Reading a minibinder's interface, mutant by mutant

The target is UPF0225 protein MDUV_21920 from Actinomycetes.

Target sequence: MPIIAPVPTAGSESNNATASVVVVGASASTSARRPIPRGYVRTAVRQTAGVRPDRPCPCGSTADYGSCCQPLHLGERQADTAEQLMRSRYSAYVAGDATYVWRTWHPRTRPSDVDDDISVTWTRLQIVDIAAGGIDDDVGEVEFLAHHRHGVLHERSRFARRAGRWFYLDGDILD

Starting minibinder: VRLSDFRGYTGEELRLFNEHEERFFFRLAARYTPEQMSAATDTEVTAQVFAEFQRFRARRRAAA

The two are predicted to dock like this:
């Protein structure tokens, strides 16, 4: 199954599942009931803690994460193109946002198990080719190189839009 | 919707959820333009999908 992150660098994933939600500065006393639910205030937001909003987006778009992929990860915006979806999924792997990766996987091709430890130590993303996948399209392909310290994942991924939303279908891993 | 919201789901229930979600988006496409769908937040849409499925799941478990 060719997936954006099926290439295990030595069969292991990054150790960046550090998105523990900490309510810093919450001065709520520990009275009879906890007034602030632990880890449940928009956990998707806190689960992107591997990338700071004011830092460059991992996808390489030159914008900050907070104005590039983070709104998509938070569910505030949709990807408009297959390329934008592919970049946002790449960033989600870097940030360890397993929910986003799963949610943007086409239901027909999505794995039948749940894995919330998906972090990968990608260092750079290069888009090699794009076929269709524009604002007016319902299908698209994005070919990319995802670099890591010990190698490169070269994939041509396929995407489909359904009800105005782009989904990752599958892809071919290329040599 | 978070992956933790599926805690306690069987593999069969996850498969059924995927089928439900696909059909849900098909129904939305019959009611809304692509532009309207692009404007809706992912949070709003996925919350509706999950709520619908949770009712189905509860009925199925009660019948078992």
């Amino acid at each position: 199954m060719p997936i954006i992150a099926p290439v295990p660098t030595a069969g292991s994933e990054s150790n960046n599942a550090t998105a523990s939600v900490v309510v810093v500065g919450a001065s709520a006393s520990t009275s009879a009931r906890r007034p602030i639910p632990r880890g449940y205030v928009r956990t998707a937001v806190r689960q992107t803690a591997g990338v700071r909003p004011d830092r460059p987006c991992p996808c390489g778009s030159t914008a900050d994460y907070g104005s590039c992929c983070q709104p998509l990860h938070l569910g505030e915006r949709q990807a408009d193109t297959a390329e934008q979806l592919m970049r946002s999924r790449y960033s989600a792997y870097v940030a360890g946002d397993a929910t986003y990766v799963w949610r943007t996987w086409h239901p027909r091709t999505r794995p039948s198990d749940v894995d919330d430890d998906i972090s990968v130590t990608w260092t750079r993303l290069q888009i090699v080719d794009i076929a269709a996948g524009g604002i007016d399209d319902d299908v698209g392909e994005v070919e990319f190189l995802a670099h890591h310290r010990h190698g490169v994942l070269h994939e041509r991924s396929r995407f489909a839009r359904r009800a105005g939303r782009w989904f990752y279908l599958d892809g071919d891993i290329l040599d | 919707v978070r992956l933790s919201d599926f805690r306690g789901y069987t593999g069969e229930e996850l498969r059924l959820f995927n089928e439900h979600e696909e059909r849900f988006f098909f129904r939305l496409a019959a009611r809304y333009t692509p532009e309207q769908m692009s404007a809706a937040t992912d949070t709003e849409v996925t919350a509706q999908v999950f709520a619908e499925f949770q009712r189905f799941r509860a009925r199925r478990r009660a019948a078992a």

Nothing here is measured: every structure and outcome is a computed prediction.

Problem: The binder's E21, in helix 1, rests against target P107 and forms a salt bridge with R110. Does E21H reduce affinity?

Solution: Yes, predicted affinity falls, so the start remains the working design, the best so far. No reliable pose emerges. Mostly neutral histidine would forfeit the charge pairing, which may matter in this background.

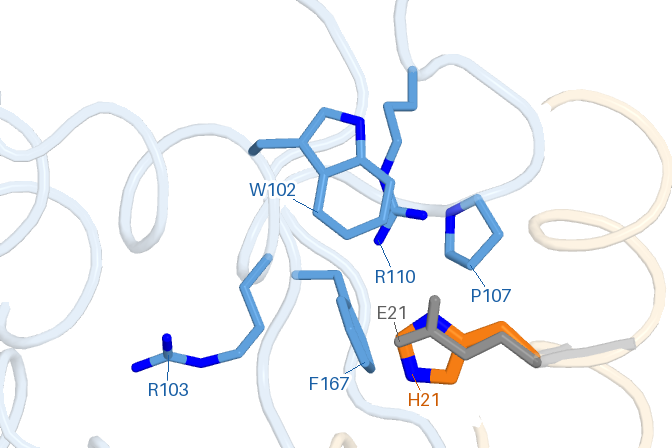
E21H, old side chain gray and new orange, with target P107 and R110 in blue. Here and below, any dashes link polar atoms that lie close in one sampled model; only those that persist from model to model count as bonds in the text.

Problem: Binder M37, in helix 2, contacts target A163 and R165. Binder D42, in helix 3, contacts target G75 and salt-bridges R103 and R165. Is M37Q/D42S a stronger binder than the working design?

Solution: No, it is predicted to be weaker, with no settled pose. Serine cannot balance the arginines' charge, a plausible but unisolated cause.

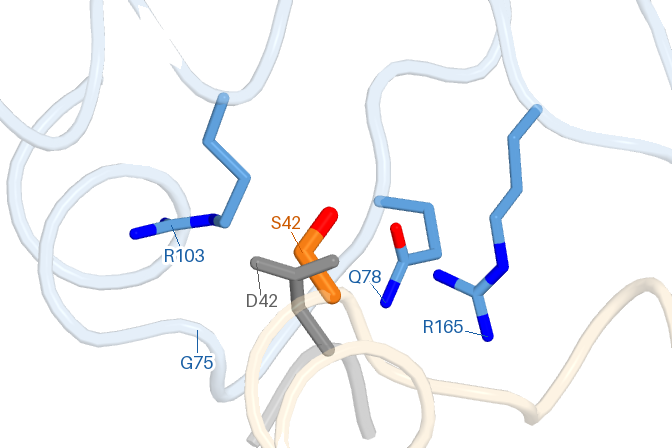
D42S with target G75, R103 and R165.

Problem: The binder's loop residue L3 nestles among target A98, T99, W102, V114 and D116. Binder N18 hydrogen-bonds to target R110, and binder V45 touches target R165. How does L3H/N18Q/V45Y change engagement?

Solution: Modelled engagement weakens, and the placement is uncertain. Polar histidine may suit leucine's largely nonpolar patch poorly, though either larger side chain could also interfere.

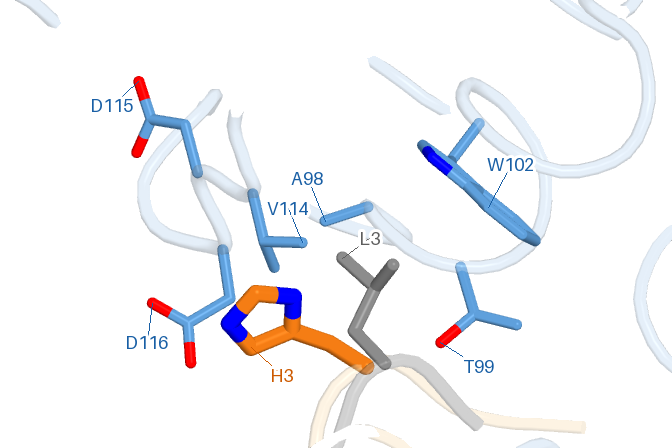
L3H with target A98, T99, W102 and V114.

Problem: The binder's terminal V1 grazes target T99 and R103, while its M37 and D42 both engage target R165. Would V1Q/M37Q/D42Q hold on more firmly?

Solution: No, less firmly, according to the prediction, which yields no dependable pose. Losing aspartate's charge is again a suspect, but so is the recurring M37Q.

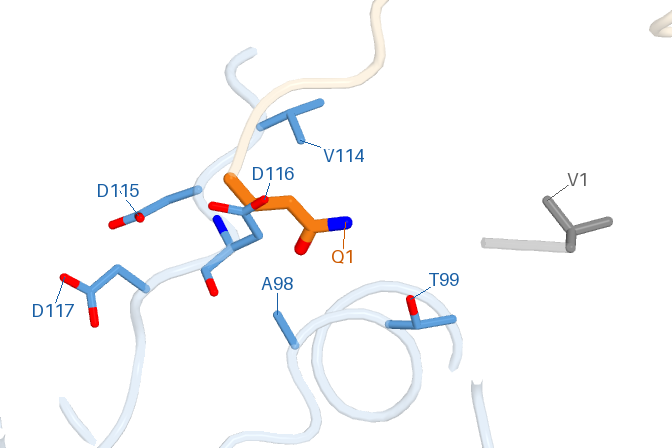
V1Q with target A98, T99 and D116.

Problem: Binder F25, in helix 1, lies against target A163, R165 and F167. What is the binding verdict on F25I?

Solution: Unfavorable: predicted binding is weaker, and the pose is unresolved. This design may rely on the ring's reach across that patch.

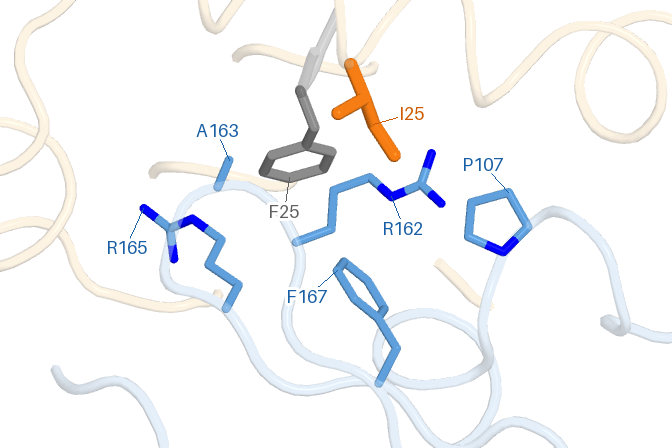
F25I with target A163, R165 and F167.

Problem: Binder P34, in helix 2, brushes target G164, and binder D42 pairs with target R103 and R165. Does P34A/D42Q reduce affinity?

Solution: Yes, computed affinity drops, without a trustworthy pose. Every mutant neutralizing D42 has lost so far, suggesting that its charge helps, although it never changes alone.

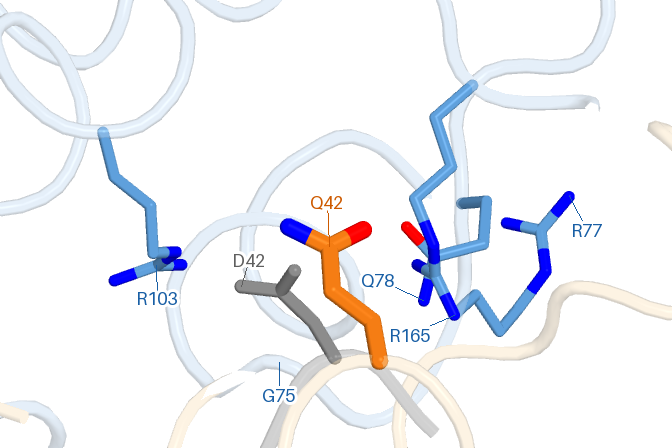
D42Q with target Q78, R103 and R165.

Problem: Binder F25 covers the patch around target F167, and the backbone of binder A40, in a loop, hydrogen-bonds to target Q78 and R165. Is F25L/A40M a stronger binder?

Solution: No, it is modelled as weaker and cannot be placed reliably. The missing ring or added bulk in the loop could be responsible.

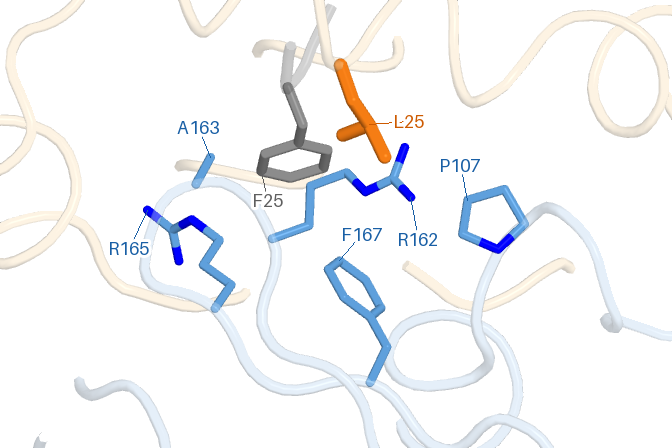
F25L with target A163, R165 and F167.

Problem: Binder V1 only skims target T99 and R103. How does V1E change engagement?

Solution: It weakens predicted engagement, leaving no clear pose. Valine's faint contacts do not explain the loss.

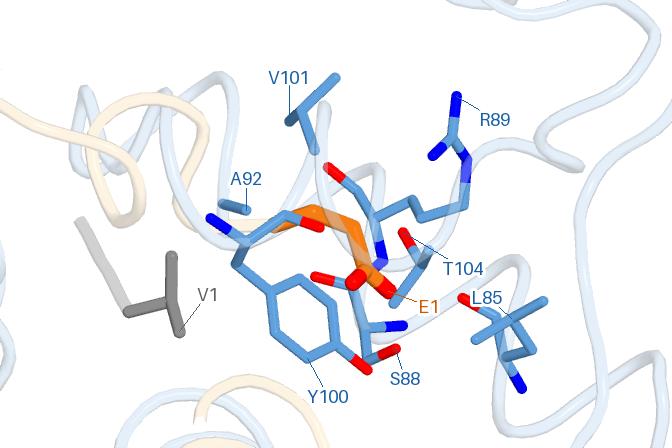
V1E with target R89, Y100 and V101.

Problem: Binder M37 leans on target A163 and R165, with a backbone hydrogen bond to the latter. Would M37G hold on more firmly?

Solution: No, a looser hold is predicted, with an uncertain pose. Glycine removes side-chain packing and may destabilize helix 2.

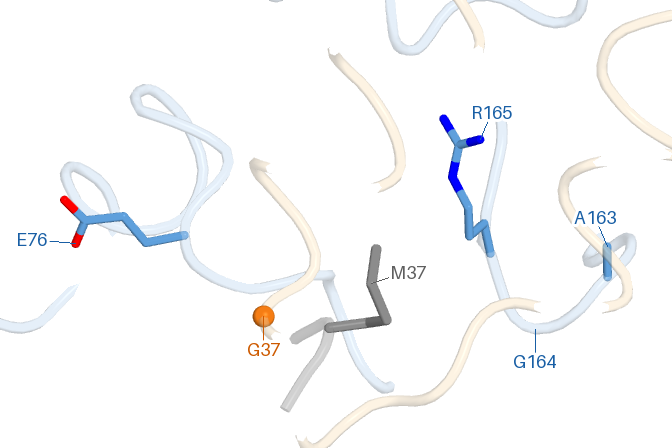
M37G with target A163, G164 and R165.

Problem: Binder F26, in helix 1, has no lasting contact with the target. What is the verdict on F26D?

Solution: Favorable: predicted binding is far stronger, and this mutant becomes the working design. The binder shifts, and its D26 forms a salt bridge with target R162. Trading an idle hydrophobic ring for a complementary charge probably explains the gain.

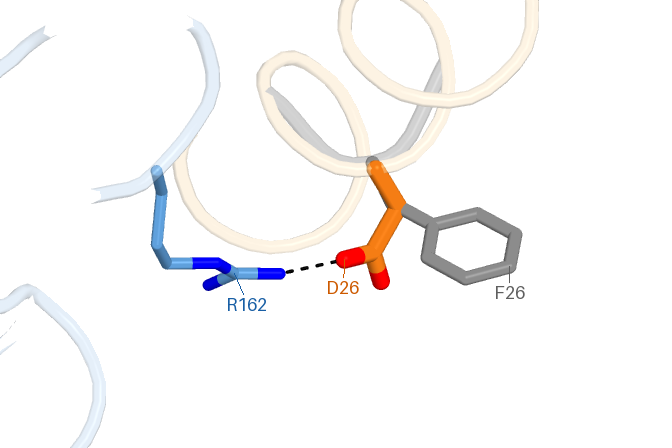
F26D with target R162.

Problem: Binder N18, in helix 1, hydrogen-bonds to target R110. Does N18W reduce affinity?

Solution: Yes, predicted affinity falls sharply. Tryptophan lies against target W102, R110 and V114 in a shifted pose, but the hydrogen bond is gone. Extra packing apparently cannot replace a compact polar fit.

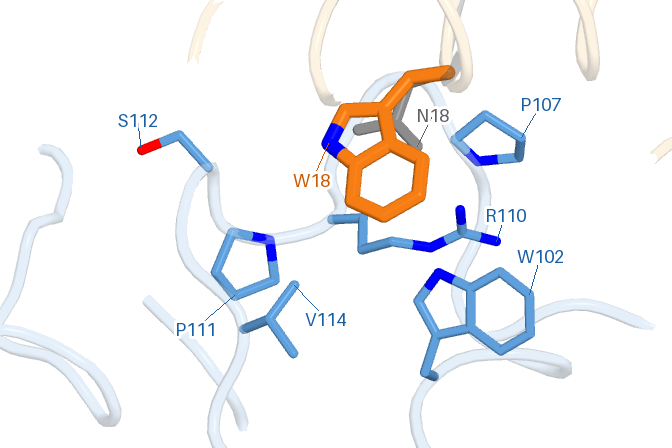
N18W with target W102, R110 and V114.

Problem: Binder R15, in helix 1, has no steady partner, while binder Q48, in helix 3, touches target I4. Is R15T/Q48Y a stronger binder?

Solution: No, it is predicted to be far weaker, with no credible pose. Threonine's poor fit to helices or tyrosine's bulk might contribute.

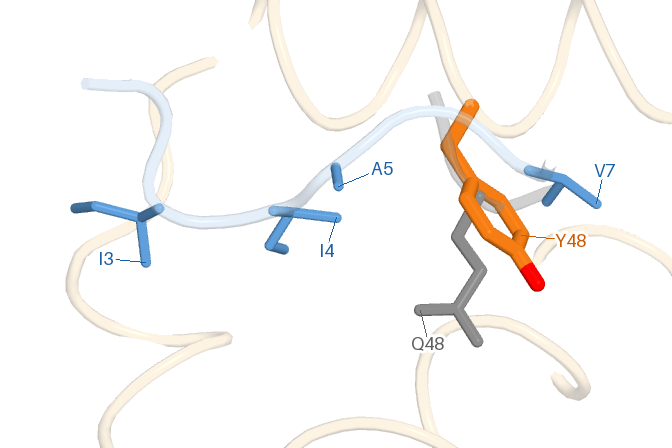
Q48Y with target I3, I4 and A5.

Problem: Binder H20, in helix 1, makes no persistent target contact. How does H20R change engagement?

Solution: It greatly weakens modelled engagement. Arginine finds no partner either, but the pose moves: binder V1 gains target W102, while binder L3, D42 and T46 lose packing against target T99, G75 and R103, respectively. Added positive charge may disfavor this arginine-rich site.

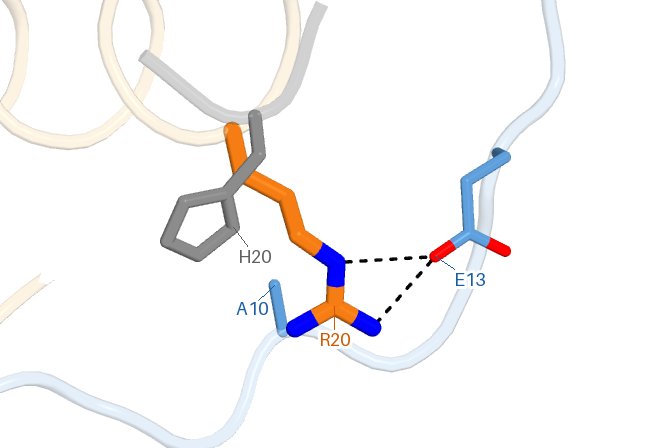
H20R with target A10 and E13.

Problem: Binder E21 salt-bridges target R110, binder M37 contacts target A163 and R165, and binder T43, in helix 3, hydrogen-bonds to the backbone of target G75. Would E21H/M37Q/T43A hold on more firmly?

Solution: Yes, far more firmly in the prediction, and all three replacements carry forward. Binder H21 touches target P107 and hydrogen-bonds to R110, while binder Q37 and A43 meet target A163 and R103, respectively. The shifted binder also brings its E22 and F25 against target P107, though its E22 loses a salt bridge to target R108. E21H alone lost earlier, so context seems to matter, and no single replacement earns the credit.

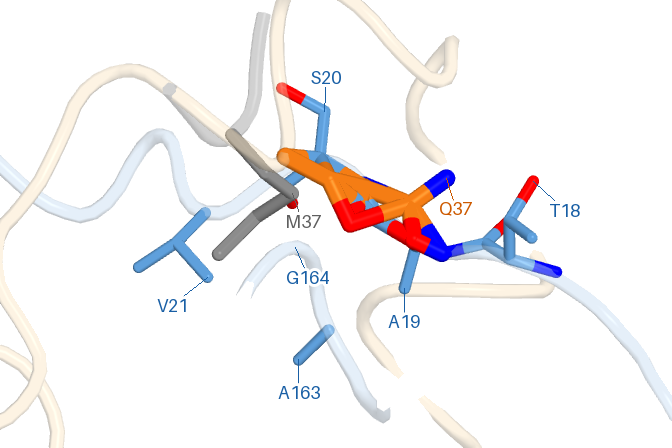
M37Q with target A163 and G164.

Problem: The binder's loop residue F6 rests on target W102. In its helix 2, Q36 has no regular partner and Q37 touches target A163. What is the verdict on F6V/Q36F/Q37G?

Solution: Unfavorable: computed binding is far weaker. Binder V6 merely grazes target W102 and V114, binder F36 and G37 make no stable contact, and binder F25 leaves target P107 and A163 for R165. Shrinking the side chains at 6 and 37 probably costs useful packing.

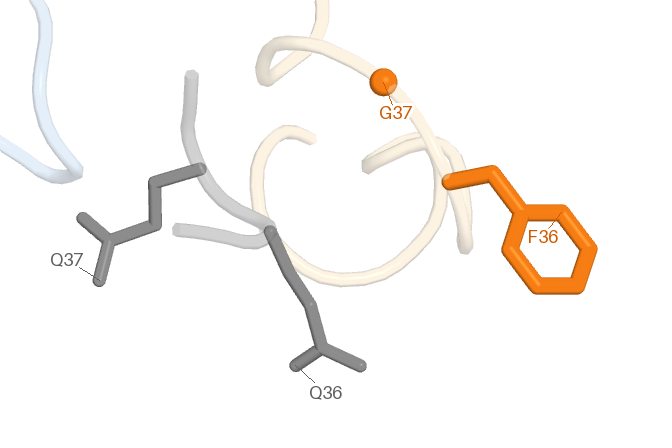
The binder replacements Q37G and Q36F.

Problem: The binder's loop residue R2 brushes target R42, T43 and T99. Binder D42 salt-bridges target R103 and bonds through its backbone to target Q78. Does R2E/D42F reduce affinity?

Solution: Yes, predicted affinity declines. Binder E2 hydrogen-bonds to target T99, and binder F42 meets target R103, T104, R165 and F167. These contacts apparently fail to offset losing the salt bridge and binder A43's packing against target R103.

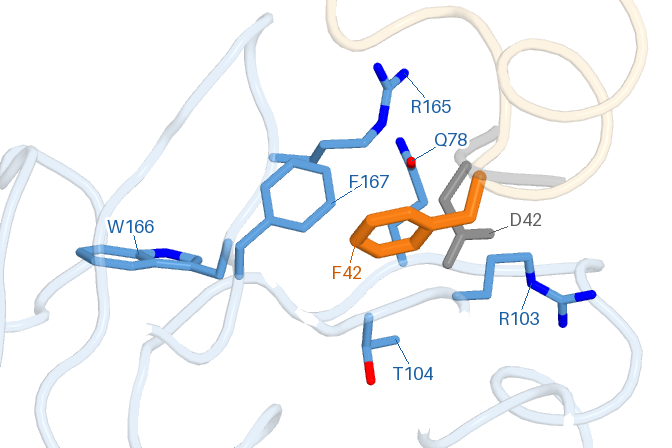
D42F with target R103, T104, R165 and F167.

Problem: Binder L14, in helix 1, lies along target S112, D113 and V114. The binder's loop residue T41 skims target G75, E76, Q78 and R165, and its Q48 now lacks a steady contact. Is L14T/T41N/Q48M a stronger binder?

Solution: No, it is modelled as far weaker, with no reliable placement. Shorter, polar threonine may lose leucine's packing, but its effect is not isolated.

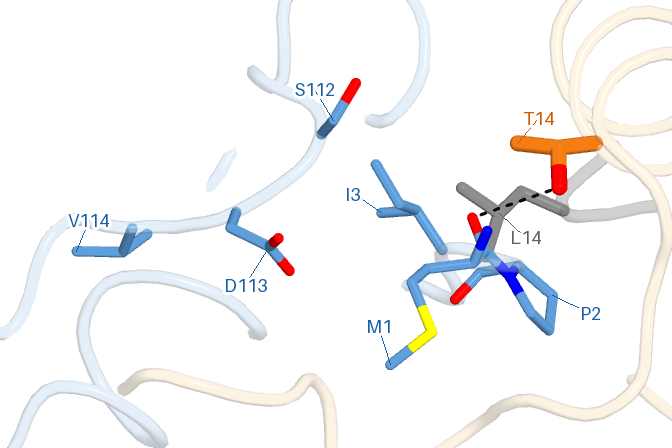
L14T with target S112, D113 and V114.

Problem: Binder F25 now contacts target P107, R162, A163 and F167, and binder A43 touches target R103. How does F25I/A43T change engagement?

Solution: It strengthens predicted engagement and becomes the working design. Binder I25 keeps target R162 and F167, and the restored T43 keeps target R103. As the pose shifts, binder E22, L28 and A29 gain packing with target H106, A163 and R162, respectively, although E22 loses its salt bridge to that arginine. A smaller side chain may let helix 1 settle differently, but F25I alone lost earlier, so any benefit seems to depend on other replacements.

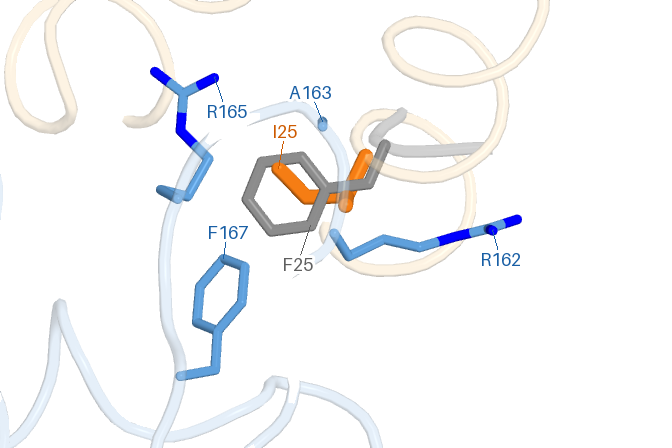
F25I with target R162, A163 and F167.

Problem: Binder H21 touches target P107 and hydrogen-bonds to R110. Binder R23 and E52, in helices 1 and 3, have no consistent target partners. Would H21K/R23G/E52G hold on more firmly?

Solution: No, a far looser hold is predicted, without a convincing pose. Lysine may repel target R110, and the glycines may loosen their helices.

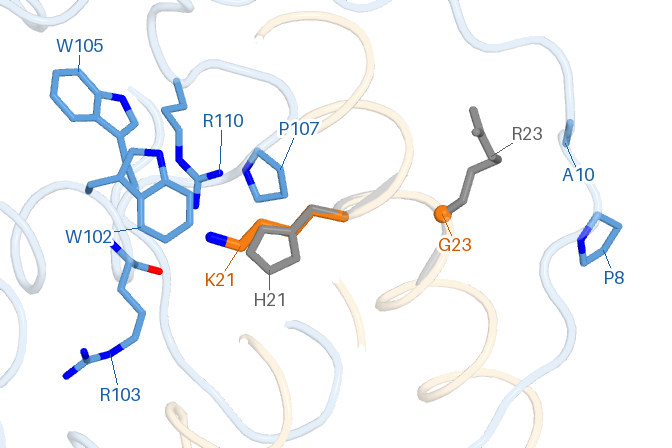
H21K and R23G with target P107 and R110.

The best design of the series carries E21H/F25I/F26D/M37Q. It has a confidently modelled interface and is predicted to bind far better than the start.

Final sequence: VRLSDFRGYTGEELRLFNEHHERFIDRLAARYTPEQQSAATDTEVTAQVFAEFQRFRARRRAAA

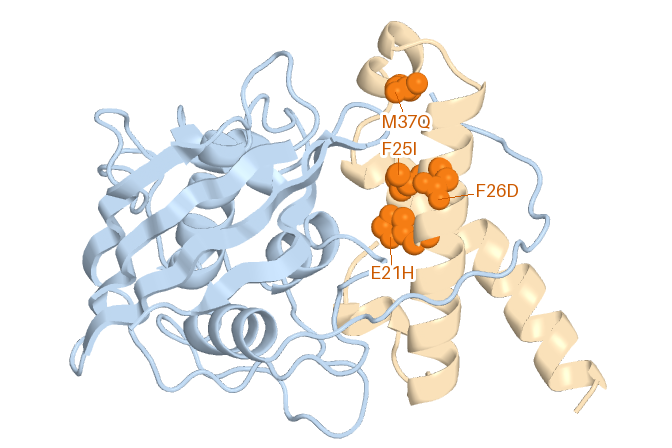
The final complex, target pale blue and binder pale orange, with side chains that differ from the start as orange spheres.

The predictions favor a binder that meets this target's arginines with acidic or hydrogen-bonding side chains. The clearest case is binder D26 opposite target R162, the only gain isolated to one replacement. Binder D42 appears to suit target R103 and R165, while binder N18 and H21 supply polar partners for target R110.

They also favor hydrophobic cover, with binder L3, F6 and F17 around target W102 and binder L14 beside target S112. Near target R162, A163 and F167, binder position 25 takes a nonpolar side chain whose best size seems to depend on context, and position 37 takes one long enough to reach target A163, such as glutamine or methionine.

The predictions disfavor tryptophan at binder position 18, arginine at 20, glycine at 37 and glutamate at 1. With less certainty, since those replacements come in groups, they also disfavor neutralizing the binder's D42, shrinking its F6 or L14, and placing lysine opposite target R110.